# A helical minibinder against universal stress protein G

The target is universal stress protein G from *Salmonella typhimurium*. The site combines a helical face with neighbouring loops and a short stretch of strand, and the 65-residue minibinder meets it with two helices.

Target sequence: MYKTIIMPVDVFEMELSDKAIRHAEFLAQQDGVIHLLHVLPGSASMSLHRFAADVRRFEEHLQHEAETRLQTMVGHFSIDPSRIKTHVRFGSVRDVVNEMGEELDADVVVIGSRNPSITTHLLGSNASSVVRHATLPVLVVR

Starting binder sequence: SMTIEEGIAFYRRIKRELLADIRKTEREIAAAGGITREELIKLKKDLQELYKYATKFLNEALAAQ

Predicted starting complex, target first:
């Protein structure tokens, strides 16, 4: 029984595939919660300290845009939207996934493949790093 | 809530500034060592990822014209 599922996604490069959505929904059964996660580059404190105001404004724009695209992605799920939580974090995908896994006492990480037209049978560097360093079960949906 | 044209101008400006920051960071990496150099290398990677996103948003705005 998977009560807490983390799905790291890249909302700017591609949409989450329907296949990955169906697998996560199957694992969640009737009462599991799915956490959609987008990780943006860098620690905000380090980056913002040395950047011009326009760059800081751009990072805020990225966060807002990621939040918006994650909410649009919720509409592609068939389960009750209240069972889908969205998260935007800053850092590396590997570290944030493991940190969120501990924070939520998560059961599994579900990684979807990108758009088939850009998938070459190899894991992307972020997905590969998550698999190699995971402290949780990982389901990779190709 | 920027217009398409305002977005294009903003993303072009951001790309210019990010390139300047990347070049500055490259010079700092060349002069640094130890943990500071490692932190600067990570910062450069983050700036390059921001540049990629600015490029993507610029291209989307240009296509929407």
């Amino acid at each position: 029984m998977y009560k807490t599922i983390i799905m790291p996604v890249d909302v700017f490069e591609m949409e989450l595939s329907d296949k990955a959505i169906r697998h996560a929904e199957f694992l969640a059964q009737q009462d599991g919660v799915i956490h959609l996660l987008h990780v943006l580059p860098g620690s905000a404190s380090m980056s913002l300290h040395r950047f011009a105001a326009d760059v800081r404004r751009f990072e805020e724009h990225l966060q807002h845009e990621a939040e918006t695209r994650l909410q649009t992605m919720v509409g592609h799920f068939s389960i009750d939207p209240s069972r889908i939580k969205t998260h935007v974090r800053f850092g590396s995908v590997r570290d944030v996934v493991n940190e969120m896994g501990e924070e939520l006492d998560a059961d599994v990480v579900v990684i979807g493949s990108r758009n088939p037209s850009i998938t070459t049978h190899l894991l992307g560097s972020n997905a590969s790093s998550v698999v190699r360093h995971a402290t949780l079960p990982v389901l990779v949906v190709r | 809530s920027m217009t398409i044209e305002e977005g294009i101008a903003f993303y072009r400006r951001i790309k210019r500034e990010l390139l300047a920051d990347i070049r500055k960071t490259e010079r700092e990496i060349a002069a640094a060592g130890g943990i500071t150099r490692e932190e600067l290398i990570k910062l450069k990677k983050d700036l390059q990822e921001l540049y990629k996103y600015a490029t993507k948003f610029l291209n989307e705005a240009l296509a929407a014209q």

Structures and binding changes alike are computed, not measured in the lab. At the outset, binder helix 1 lies against target F51, D54, F58 and H61, while helix 2 covers target F12, P41, F58 and L62. Each variant is built on the best design so far, the incumbent, and compared with it. Target residues are always identified as such; all others belong to the binder.

## Helix 2 against the hydrophobic face

All told, the Y53V variant is predicted to bind more strongly than the starting design. Y53 spans target F12, P41, F58 and L62, whereas the shorter valine keeps only target F12 and L62. Nearby, F57 gains contact with target R69. That adjustment may help, but the contacts do not clearly explain the gain. Y53V is carried forward.

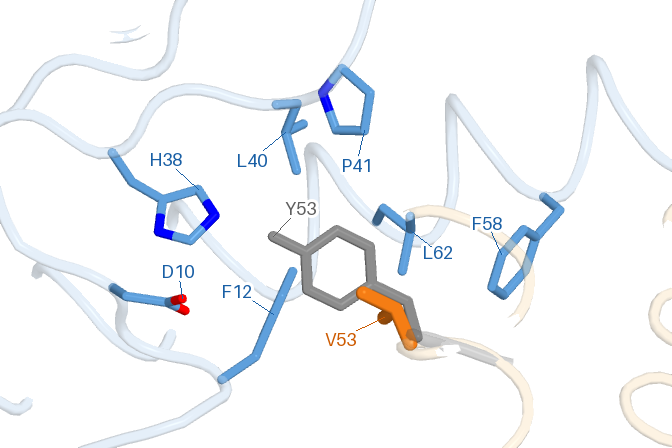
Y53V among target F12, P41, F58 and L62, with the old side chain gray, the new one orange and target residues blue. These views use one predicted model apiece and draw its polar contacts as dashes; the text goes by what most predictions agree on, which may be fewer bonds.

Together, D46F, A54Y, K56W and E60Q yield a binder expected to grip far less firmly than the incumbent. No reliable bound arrangement emerges, so only the old contacts offer clues. D46 hydrogen-bonds to target S43, K56 to the backbone of target F12, and E60 forms a salt bridge with target R69. A54 sits against target F58, where a tyrosine may not fit. Crowding and lost polar pairings are both plausible, and the set is dropped.

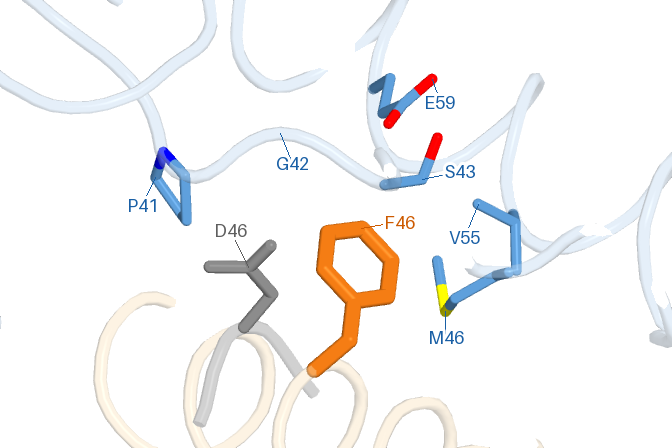
D46F beside target P41, G42, S43 and M46.

## Both helices around target F58

With I14S, E17A, K52G and V53Y, the binder is predicted to bind more readily. S14 keeps the isoleucine's contact with target F58 but no longer presses on target D54. E17A removes a negative charge from beside that same aspartate, plausibly relieving repulsion. G52 gives up only a glancing contact with target E13, and the restored Y53 reaches target F58 again. Elsewhere, L18 joins the packing on target F58, and D21 hydrogen-bonds to the backbone of target A52. All four mutations enter the incumbent, though none can be credited alone.

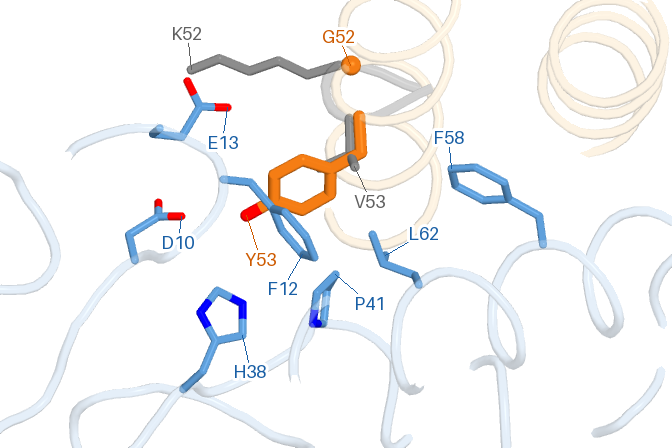
V53Y and K52G with target F12, E13, F58 and L62.

Set against the incumbent, E49W with Y53N comes out about equivalent in predicted binding. The asparagine retains target L62 but loses the tyrosine's contacts with target F12 and F58. Meanwhile W49 extends beyond target P41, the glutamate's partner, to target F12 and L40. One aromatic ring may be compensating for the loss of another. Neither mutation is kept.

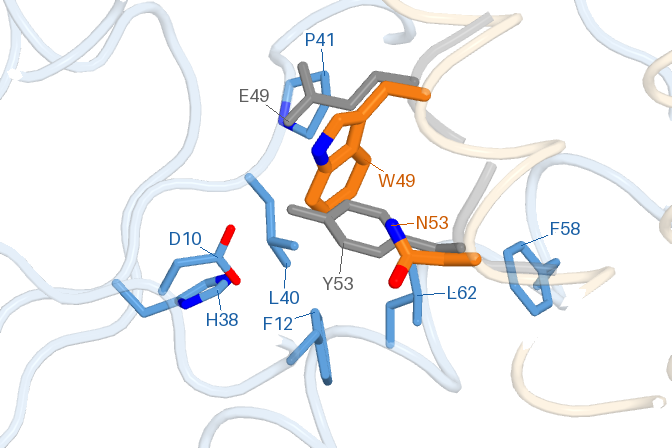
Y53N and E49W with target F12, L40, P41, F58 and L62.

## The flanks: target P41 and H61

On balance, the Y11S and D46L variant is modelled as binding much like the incumbent. Serine gives up the tyrosine's packing on target F58 and H61, along with its hydrogen bond to that histidine. L46 loses the aspartate's hydrogen bond to the backbone of target G42 but adds contact with target F51, and E60 pairs with target R69. Gains may offset losses, or each may simply be small. The incumbent stands.

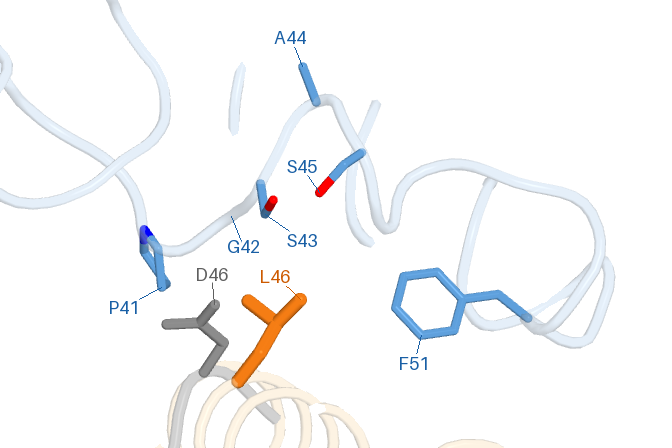
D46L near target P41, G42 and F51.

E49Y yields a binder predicted to hold the target slightly less firmly. The tyrosine still rests on target P41 and also reaches target L122, while Y53 gains a hydrogen bond to target D10 and D21 loses its packing on target F51. These contacts offer no clear reason for the decline, and E49 stays.

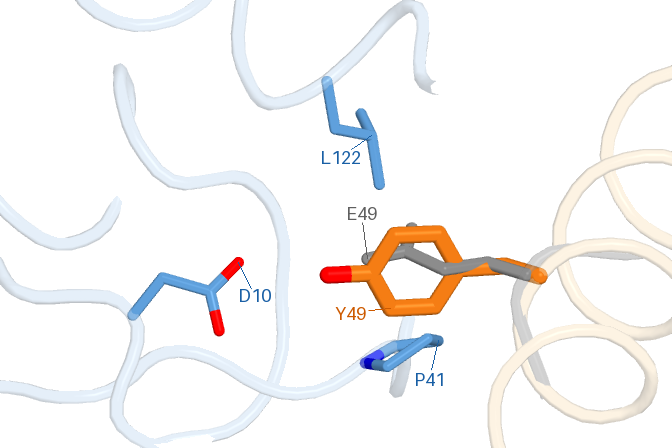
E49Y with target D10, P41 and L122.

Carrying D46N, the binder is expected to bind about as before. The amide remains against target P41 and touches target S43, without the aspartate's hydrogen bond to the backbone of target G42. Because asparagine preserves size while removing charge, this suggests that neither the charge nor that particular bond is essential. The mutation is not retained.

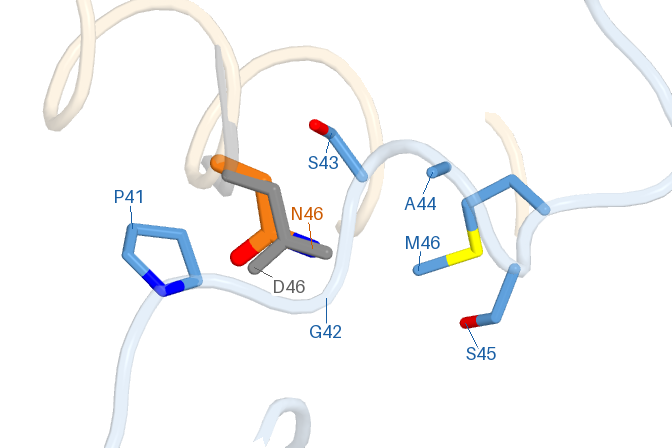
D46N alongside target P41, G42 and S43.

Compared with the incumbent, Y11H with K56I is roughly level in computed binding. H11 still touches target H61 but loses the hydrogen bond to it and the contact with target F58. I56 finds no lasting partner, whereas the lysine lies against target F12 and bonds to its backbone. New contacts elsewhere, including the salt bridge from E60 to target R69, may compensate. Y11 and K56 remain.

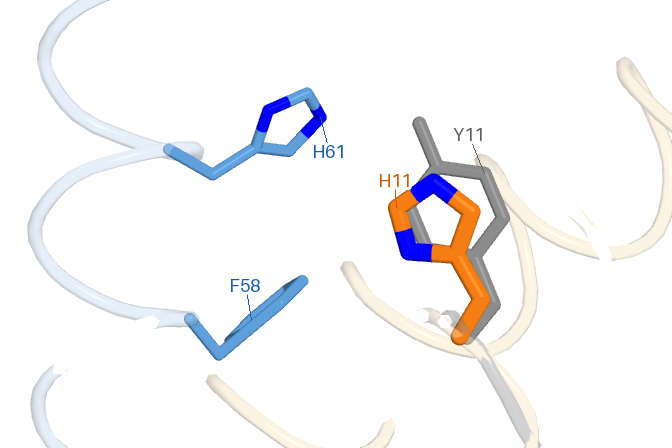
Y11H facing target F58 and H61.

## The target's phenylalanines and the adjoining loop

Taken as a whole, the D21F and L50F variant is predicted to bind slightly more weakly. F21 spreads over target F51, A52 and V55 but cannot reproduce the aspartate's hydrogen bond to the backbone of target A52. F50 keeps the leucine's partners, target P41, F58 and E59, and adds target A44 and L62, while L47 loses target F51. The larger rings may disturb neighbouring packing, or the missing bond may matter. Both mutations are set aside.

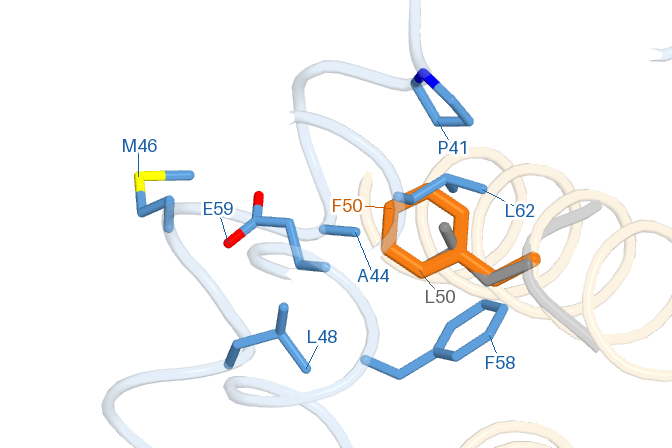
L50F among target P41, A44, F58, E59 and L62.

F57L gives a binder whose predicted grip is probably weaker than the incumbent's. Leucine preserves the contacts with target F12 and F58 but falls short of target L62, which the phenylalanine reaches. Reduced hydrophobic coverage could account for a loss in this setting, and the incumbent is unchanged.

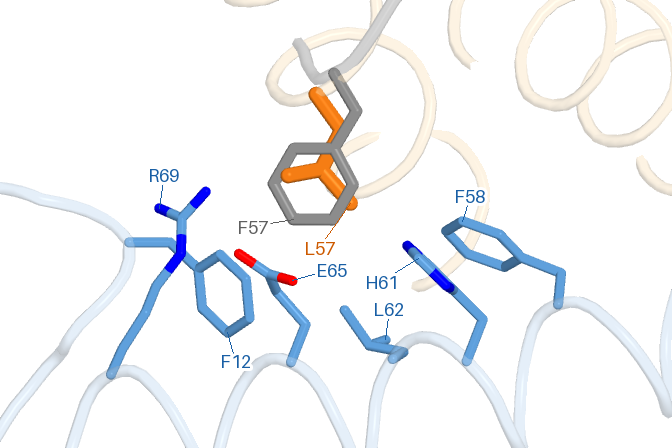
F57L beside target F12, F58 and L62.

With L43I and D46N in place, modelled binding is much as before. L43 touches only target F51, whereas the β-branched isoleucine also meets target S45, M46 and H49. N46 stays against target P41 and G42 and adds target M46, but loses the backbone hydrogen bond. Since D46N alone is also neutral, the isoleucine's wider contact appears to add little. Neither is carried forward.

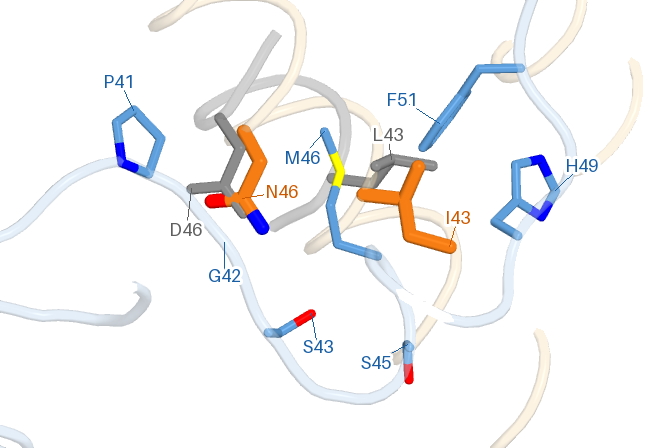
D46N and L43I with target P41, G42, S45, M46, H49 and F51.

Relative to the incumbent, F57W is about equivalent in predicted affinity. The indole keeps target F12, F58 and L62 and extends to target H61 and E65. There seems to be room for a larger ring, but covering these more polar residues brings no evident benefit. The tryptophan is not adopted.

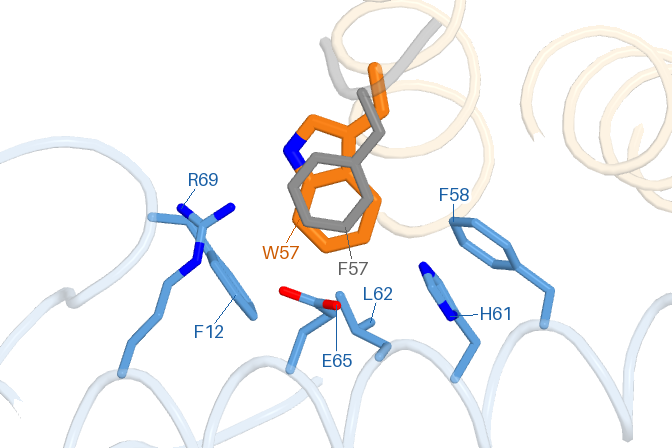
F57W with target F12, F58, H61, L62 and E65.

All told, the L43V and F57L variant is predicted to bind more strongly. V43 adds target S45, M46 and H49 to the leucine's contact with target F51, while L57 again keeps target F12 and F58 and loses target L62. Y53 gains a hydrogen bond to target H38 and packing on target L40, and E60 pairs with target R69. Because F57L alone is probably unfavorable, the gain likely comes from valine, by itself or in concert with L57. Isoleucine reaches the same target residues without benefit, so valine's smaller size may let helix 2 settle better. Both mutations are carried forward.

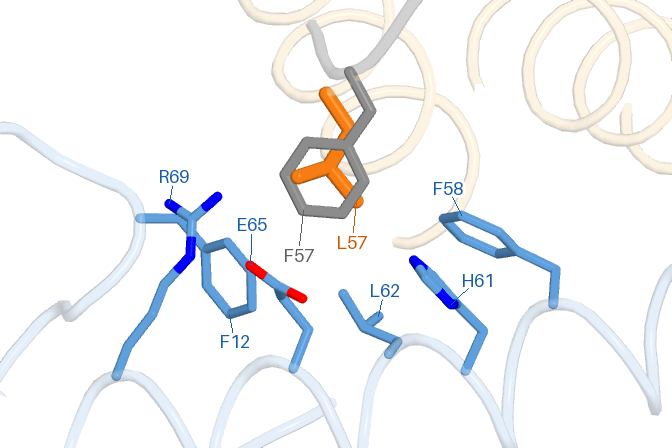
F57L near target F12, F58, L62 and R69.

## Helix 1 along target H49 to F58

S14K, D21W, E28L and K56N yield a binder expected to grip less firmly than the incumbent. K14 keeps target F58 and bonds to the backbone of target D54, but brings a positive charge close to target R57. W21 trades the backbone bond to target A52 for broader packing and a hydrogen bond to target D54. L28 only grazes target H49, to which the glutamate hydrogen-bonds, and N56 replaces a salt bridge to target E13 with a hydrogen bond. Repulsion and weakened polar pairings may outweigh the added packing, though no single mutation can be blamed. The set is dropped.

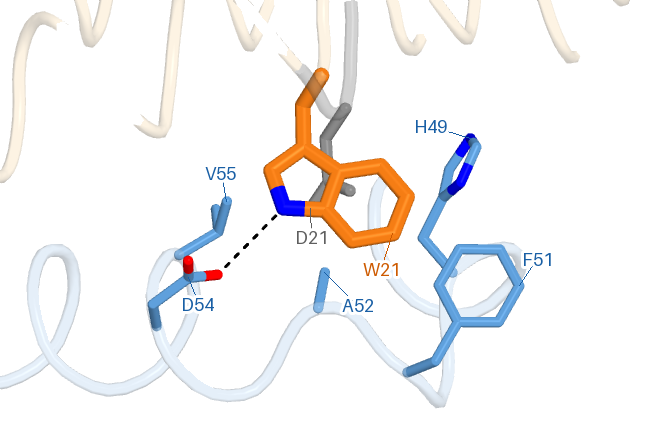
D21W against target F51, A52, D54 and V55.

## The interface as a whole

The best design carries I14S, E17A, L43V, K52G and F57L, with position 53 back at its original tyrosine. Its modelled interface is confident, and it is predicted to bind far better than the start.

Final binder sequence: SMTIEEGIAFYRRSKRALLADIRKTEREIAAAGGITREELIKVKKDLQELYGYATKLLNEALAAQ

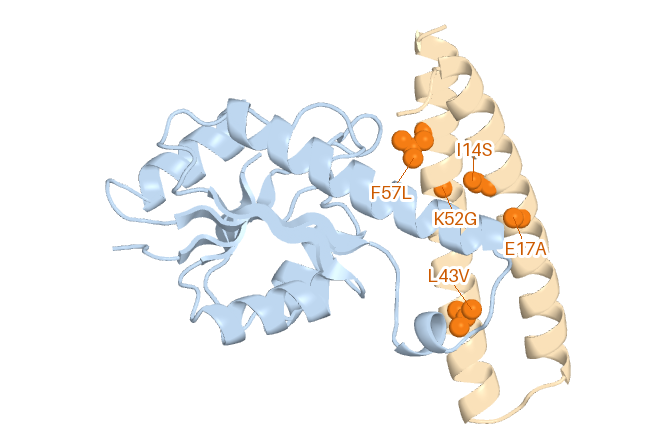
The whole final complex, with the target pale blue, the binder pale orange and side chains that differ from the start as orange spheres.

The predictions favor a hydrophobic centre around target F58, formed by F10, Y11 and L18 on helix 1 and L50, Y53 and L57 on helix 2, with small side chains at 14 and 54. Positions 53 and 57 also cover target F12, although neither always needs a ring. Compact V43, tested only with L57, joins L47 against target M46 and F51.

Around this centre, the favored design has complementary polar groups: R13 for target D54, K56 for target E13 and E60 for target R69, with hydrogen bonds from D21, E28 and D46. Position 46 also accepts asparagine, and position 11 tolerates smaller polar residues in the combinations tried.

The predictions argue against like charges beside target D54 and R57, although that evidence comes from combined mutations. They also discourage extra bulk for its own sake: variants with new or larger aromatic rings at 21, 46, 49, 50, 54, 56 or 57 at best match the incumbent, even when they touch more of the target.